User: The target is a VOC domain-containing protein from the Sinorhizobium/Ensifer group.

Target sequence: MASYSGGPSVRQICIKLFVRHGDEERAIAFYRDVLGAELLQRHEWSGILTSADLCIGDSVFRVAGANPRRDAEPRLGGPRSPHALGTTAAILELHVDDVDRVLERAMGAGASLRNVAETLPTGDRVGALIDPFGHIWALFTATNESEALDAFGVDRNAA

Starting binder: SFNPFRYKMLSDVRDILKYEISKIEKRLESGESEDREEDERTKEEMEEKLKEVEEELDELEAEN

This is the structural model for those sequences.
Amino acid sequence: MASYSGGPSVRQICIKLFVRHGDEERAIAFYRDVLGAELLQRHEWSGILTSADLCIGDSVFRVAGANPRRDAEPRLGGPRSPHALGTTAAILELHVDDVDRVLERAMGAGASLRNVAETLPTGDRVGALIDPFGHIWALFTATNESEALDAFGVDRNAA
Amino acid sequence: SFNPFRYKMLSDVRDILKYEISKIEKRLESGESEDREEDERTKEEMEEKLKEVEEELDELEAEN
């Protein structure tokens, strides 16, 4: 059980990213190799992987294979993979040290560019990719914004 | 006691196994199998796992 800091009851949300059935291992490898994610836990029964927990920094997220029955029956609703939907409803925003380097690694691993890297008038470097599973990652390297956020204690490590 | 998270995972596993078995059966019936002995062995292993997961699901349902 995680230690508790004595404030109000803290509950964290954890996004679950769906990928096509059969893409689970490829997705874990992509997020580890391209985005620097750490594998925290596999959820499996008798060698059949259903999902995995990963983290990037202090942020935990889950990767799950879409259930083939739900993919075959649209009337059951979501959640489904971006492949099954033809789109996604979310953009994952990720602060990285080097947007260009991450984009290059992603392209080499089967992602596509959503936005080429560019430098904003603020000096921030930004870009975006669509990963091989259809999820959108918006990337940025803040020059002064990260220091300001750290100064205000927004960094999860400072909490 | 009933564990809804485990129930959901096992239900997904059951659906996955049924889907994979069906894919192997279609491949064998169509003559598209590249290695029939391996496909038959894999199908048999998945059918055994399917029986196991269905039994565990039945036990969880009976506890409610």

All structures and binding outcomes here are predictions, with no affinity measurements behind them.

The binder's Tyr19 rests against target His21 and Pro68, and its Glu56 grazes target Trp45. True or false: Tyr19Leu + Glu56Phe strengthens predicted binding.

Expert: False; predicted binding gets much weaker, with no reliable placement. Leucine may cover that patch less well than a ring, though either mutation could be responsible.

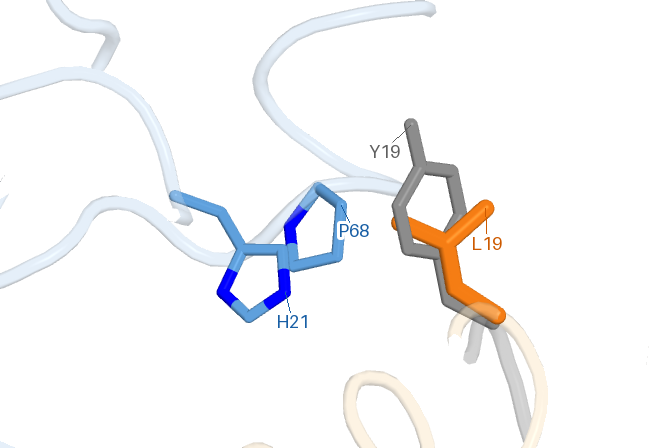
Tyr19Leu beside His21 and Pro68, with the old side chain gray, the new orange and target residues blue. Each close-up shows one of several predicted models, with close polar atoms joined by dashes; the discussion ignores those that don't recur across predictions.

User: Binder Asp12 and Asp15 hydrogen-bond to target Asn67, Asp15 salt-bridges target Arg69, and Val13 touches target Trp45 and Ile48. Estimate whether Asp12Ser + Val13Ala + Asp15Arg improves, impairs or maintains binding.

Expert: It likely impairs it severely, leaving no convincing complex. Arginine facing Arg69 plausibly turns attraction into repulsion.

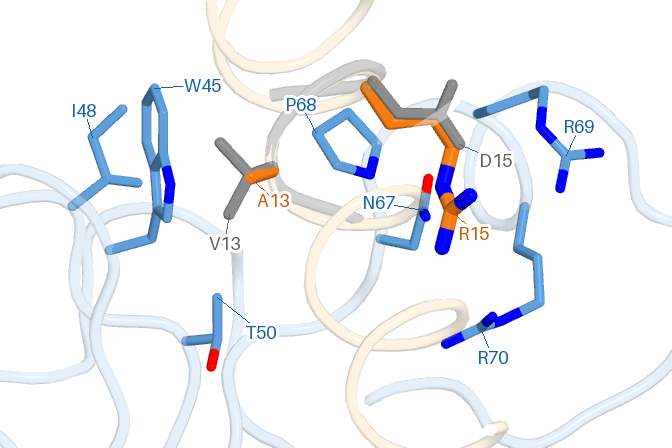
Asp15Arg and Val13Ala overlaid on the earlier pose, near target Trp45, Asn67 and Arg69.

User: Binder Lys8 has no steady partner, Glu20 hydrogen-bonds to target His21, and Lys49 touches target Trp45 and Ser46, bonding to the latter's backbone. Statement: Lys8Glu + Glu20Met + Lys49Met would impair recognition. True?

Expert: True, predicted recognition is impaired. The methionines lose both hydrogen bonds, a likely cause, and binder Val13 and Ile16 lose target Ile48.

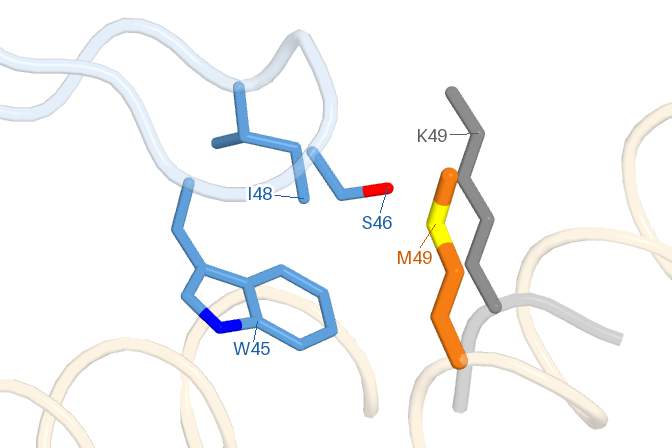
Lys49Met beside target Trp45 and Ser46.

User: True or false: Asp12Tyr + Tyr19Trp + Glu20Asn, altering contacts with target Asn67, Pro68 and His21, strengthens binding.

Expert: False; predicted binding falls sharply, and docking is uncertain. The larger rings may crowd the interface.

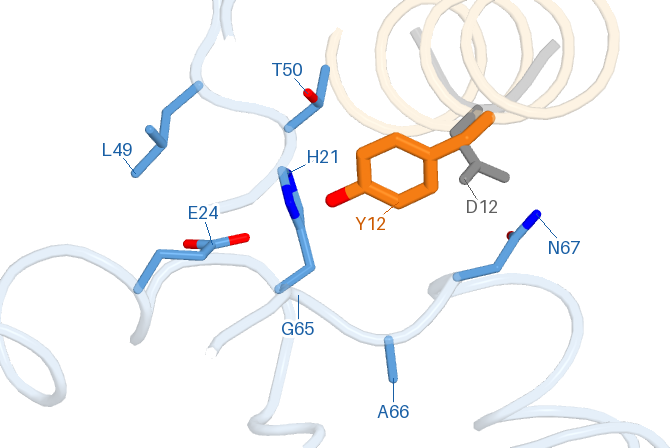
Asp12Tyr near target Thr50 and Asn67.

User: Binder Ile16 touches target His21, Ile48 and Pro68; Leu17 touches that same Ile48. How does Asp15Leu + Ile16Leu + Leu17Ala fare, given Asp15's salt bridge?

Expert: It likely impairs binding greatly, with no dependable pose. Removing the charge while reshaping the hydrophobic contacts may be too much.

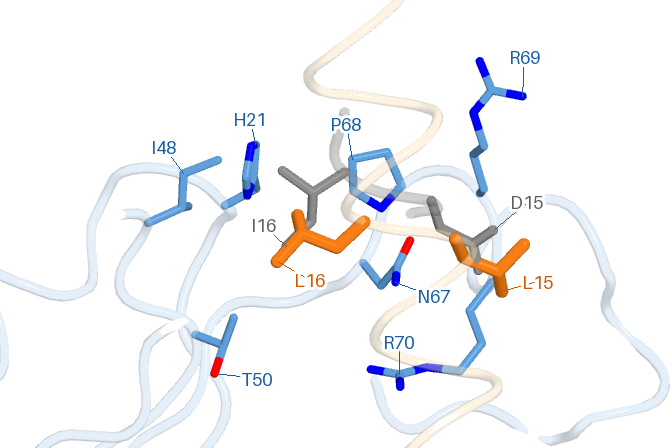
Ile16Leu and Asp15Leu near target Ile48, Pro68 and Arg69.

User: Binder Glu52 lies against target Trp45. Would Leu17Val + Tyr19Ala + Glu52Ser, which also changes contacts with target Ile48, His21 and Pro68, impair recognition?

Expert: Yes, predicted recognition suffers. Ser52 keeps Trp45, but Val17 only brushes Ile48 and Ala19 loses His21. Thinner packing probably outweighs new hydrogen bonds from binder Lys49 and Glu56.

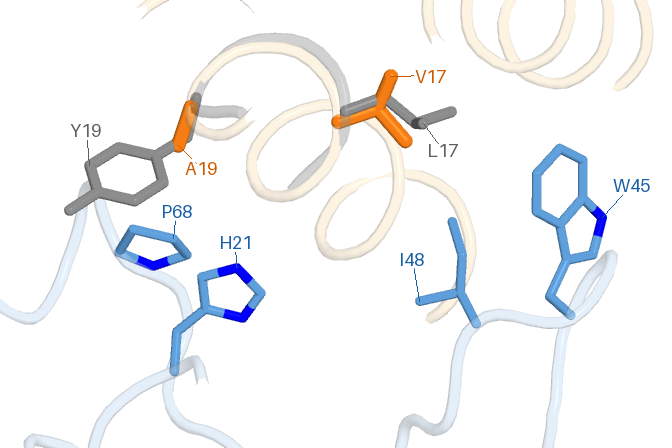
Tyr19Ala and Leu17Val near target His21, Ile48 and Pro68.

User: Binder Val53 touches target Trp45, and Asp12 bonds to target Asn67. True or false: Asp12Leu + Val53Ala strengthens binding.

Expert: False; predicted binding is essentially unchanged. Leu12 nestles against target Thr50 and Asn67, perhaps offsetting the lost bond. Ala53 still reaches Trp45, to which binder Glu56 now bonds. The starting design remains the running best.

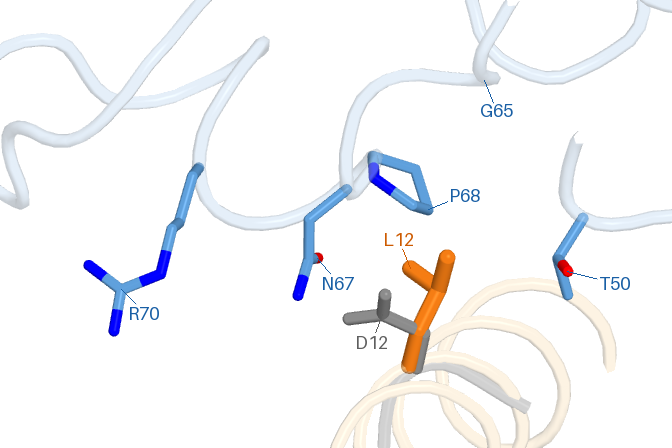
Asp12Leu beside target Thr50 and Asn67.

User: Estimate the effect of Asp12Asn + Tyr19Thr + Glu20His, at the contacts with target Asn67, Pro68 and His21.

Expert: It likely impairs binding badly, and the mutant finds no clear position. Changing both neighbours of His21 may undermine that edge.

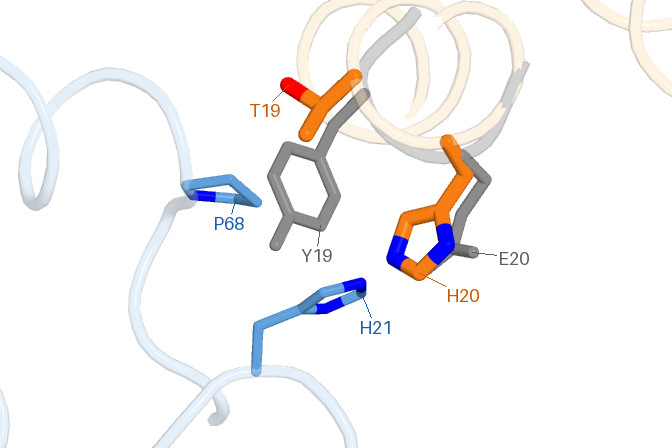
Glu20His and Tyr19Thr overlaid on the earlier pose, by target His21 and Pro68.

User: Statement: Asp12Glu + Tyr19Trp + Lys49Glu, replacing partners of target Asn67, His21 and Ser46, would impair recognition. True?

Expert: True, predicted recognition is far poorer, without a trustworthy pose. Glutamate cannot donate lysine's backbone hydrogen bond, which may contribute.

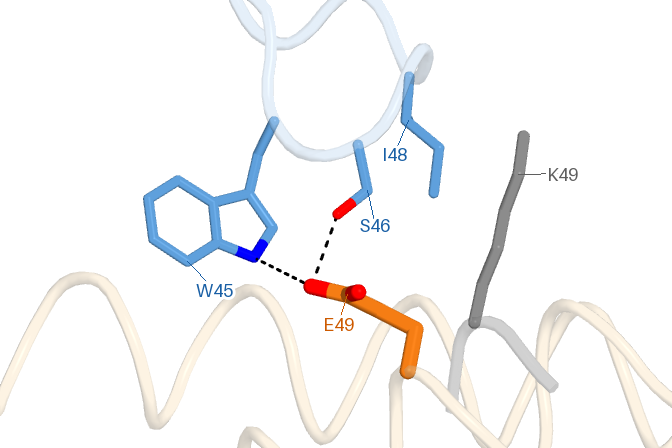
Lys49Glu near target Trp45 and Ser46.

User: Binder Met9 skims target Glu44, Trp45 and Thr50, while Glu52 touches that tryptophan. True or false: Met9Phe + Glu52Arg strengthens binding.

Expert: True, predicted binding improves, making this the running best. Phe9 sits against target His43, Glu44, Trp45 and Thr50. Arg52 keeps Trp45 and hydrogen-bonds to target Ser46, while binder Glu56 bonds to Trp45. The ring's broad face and arginine's reach may both help.

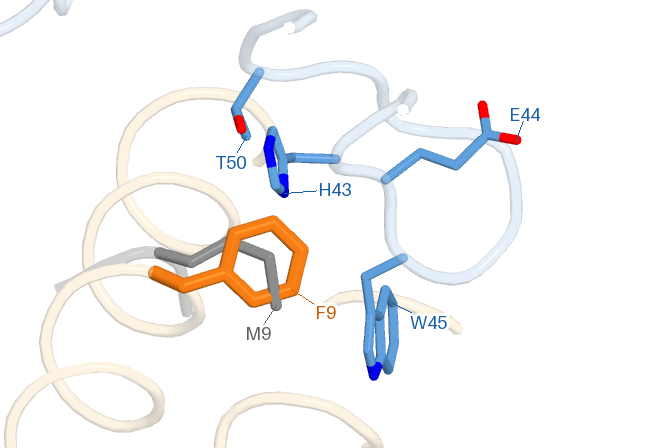
Met9Phe against target His43, Glu44, Trp45 and Thr50.

User: Binder Leu10 and Arg52 both touch target Trp45. Estimate the effect of Leu10Gly + Arg52Tyr.

Expert: It likely impairs binding heavily; no credible complex emerges. Glycine removes a hydrophobic side chain and may loosen the helix, while tyrosine may miss the Ser46 bond.

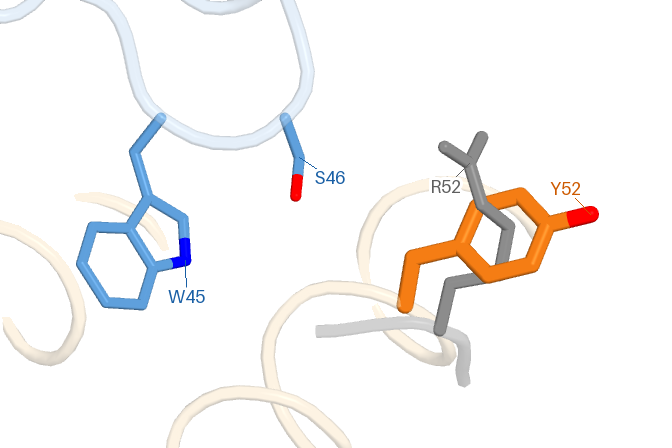
Arg52Tyr near target Trp45 and Ser46.

User: Binder Ile16 touches target His21 and Ile48, and Glu20 bonds to that histidine. Would Ile16Trp + Glu20Thr impair recognition?

Expert: Yes, greatly, in the prediction. The binder relocates: Trp16 meets target Asp100, Leu103, Met107, Leu113 and Val116, and Thr20 meets target Glu104. Tryptophan may be too bulky for the original site.

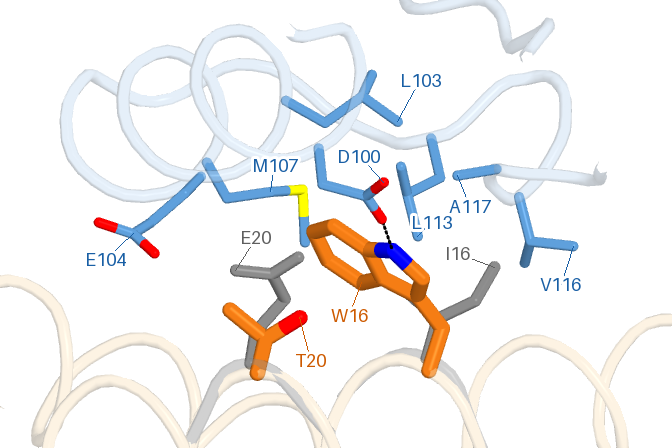
Ile16Trp and Glu20Thr near target Asp100, Leu103 and Glu104, with the old binder overlaid on the mutant's pose.

User: Binder Lys18, Met46 and Glu54 make no steady target contact. True or false: Lys18Thr + Met46Tyr + Glu54Lys strengthens binding.

Expert: True, predicted binding improves, and this becomes the running best. The replacements also lack steady partners, so contacts don't explain the gain.

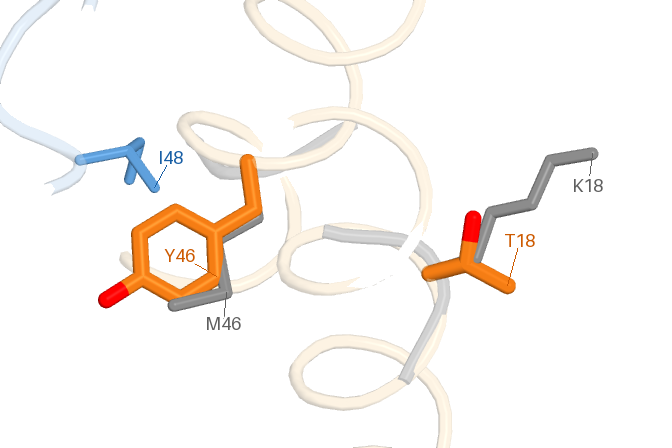
Lys18Thr and Met46Tyr, with target Ile48.

User: Binder Asp15 pairs with target Arg69, and Lys49 with target Ser46. Estimate the effect of Asp15Trp + Lys49Val.

Expert: It likely impairs binding drastically, leaving the pose unresolved. Neither replacement can recreate its predecessor's charged or polar pairing, a plausible cause.

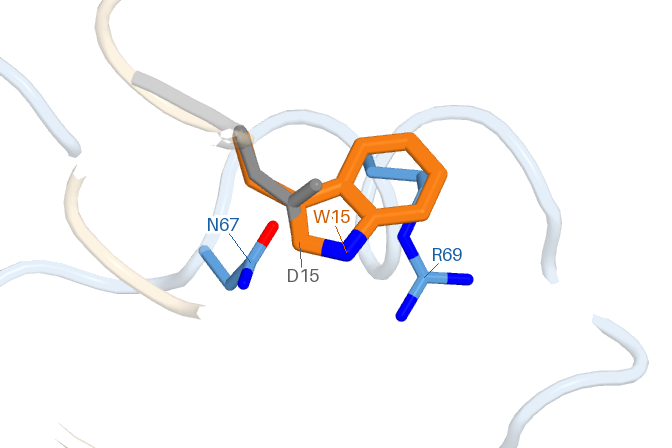
Asp15Trp overlaid on the earlier pose, beside target Asn67 and Arg69.

User: Binder Glu56 now bonds to target Trp45. Statement: Asp15Ala + Ile16Leu + Glu56Leu, also altering contacts with target Arg69 and Ile48, would impair recognition. True?

Expert: True, predicted recognition drops steeply, with no settled placement. Even a small residue at 15 accompanies a loss, suggesting the missing carboxylate matters.

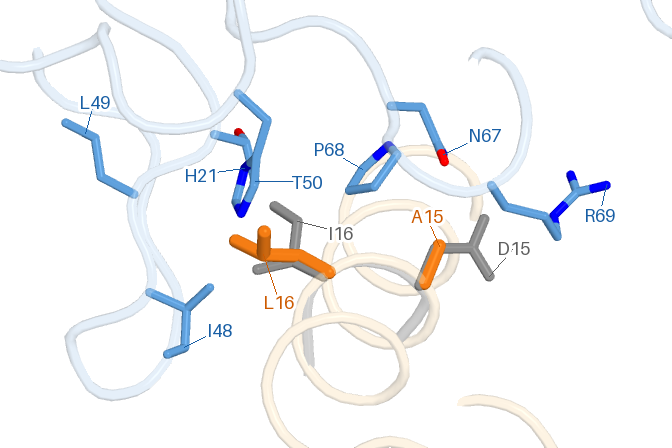
Ile16Leu and Asp15Ala overlaid on the earlier pose, near target Ile48, Asn67 and Arg69.

User: Binder Glu63 and Asn64 have no steady target partners. True or false: Glu63Leu + Asn64Arg strengthens binding.

Expert: True, predicted binding improves, giving a new running best. Neither gains a steady contact, so the reason is unclear.

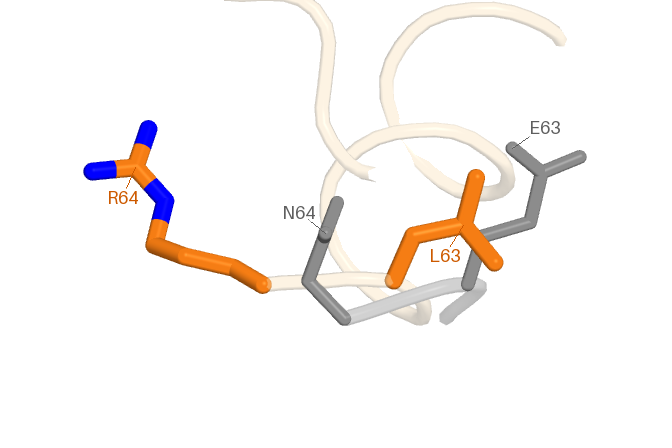
Glu63Leu and Asn64Arg, with no target residue near enough to draw.

User: Estimate the effect of Ile16Leu + Glu20Gln, where both original residues contact target His21.

Expert: It likely impairs binding markedly, with no reliable docking. Although both mutations are conservative, isoleucine's branching or glutamate's charge may matter.

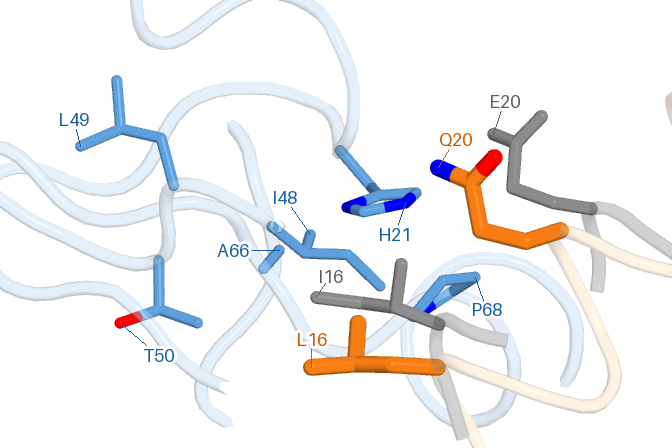
Ile16Leu and Glu20Gln near target His21, Ile48 and Pro68.

User: Binder Leu17 touches target Ile48, and Glu56 bonds to target Trp45. Would Leu17Met + Glu56Thr impair recognition?

Expert: Yes, predicted recognition is much worse. Met17 trades Ile48 for Trp45, Thr56 loses steady contact, and binder Phe9 loses target His43, Glu44 and Thr50. Those losses probably outweigh a new bond from binder Lys49 to target Ser46.

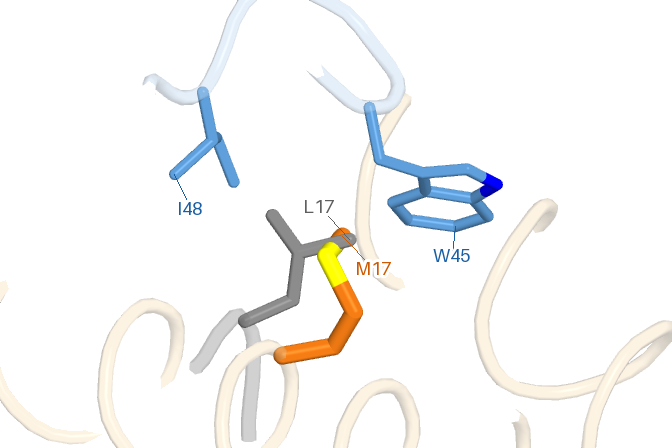
Leu17Met near target Trp45 and Ile48.

User: Which design is best overall, and what does this target want?

Expert: The best carries Met9Phe + Lys18Thr + Met46Tyr + Glu52Arg + Glu54Lys + Glu63Leu + Asn64Arg. It is predicted to bind far better than the start, with a confident interface.

Final binder: SFNPFRYKFLSDVRDILTYEISKIEKRLESGESEDREEDERTKEEYEEKLKRVKEELDELEALR

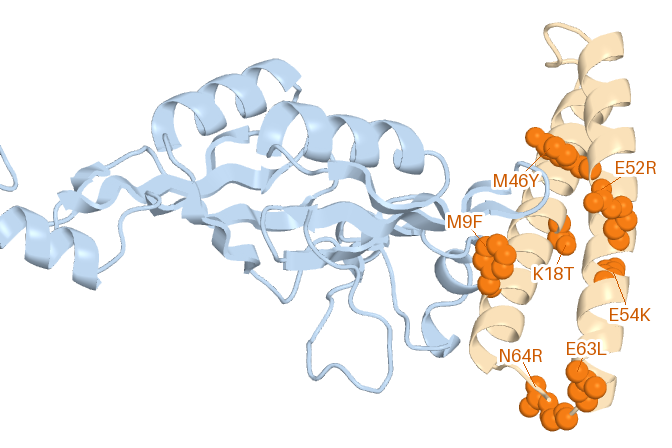
The final complex, target pale blue and binder pale orange, with mutated side chains as orange spheres.

The predictions favor surrounding target Trp45 and Ile48 with hydrophobic side chains: binder Phe9, Leu10, Val13, Ile16 and Leu17. They favor long polar residues alongside, with binder Lys49 and Arg52 bonding to target Ser46, and Glu56 to Trp45. They also favor binder Asp15 facing target Asn67 and Arg69, Tyr19 covering target His21 and Pro68, and Glu20 bonding to that histidine.

Binder positions 12 and 53 tolerate leucine and alanine together. The predictions argue against removing the acids at 15 or 20, reshaping Ile16, or shrinking Leu17 and Tyr19. Since every mutant combines mutations, these individual preferences remain inferences.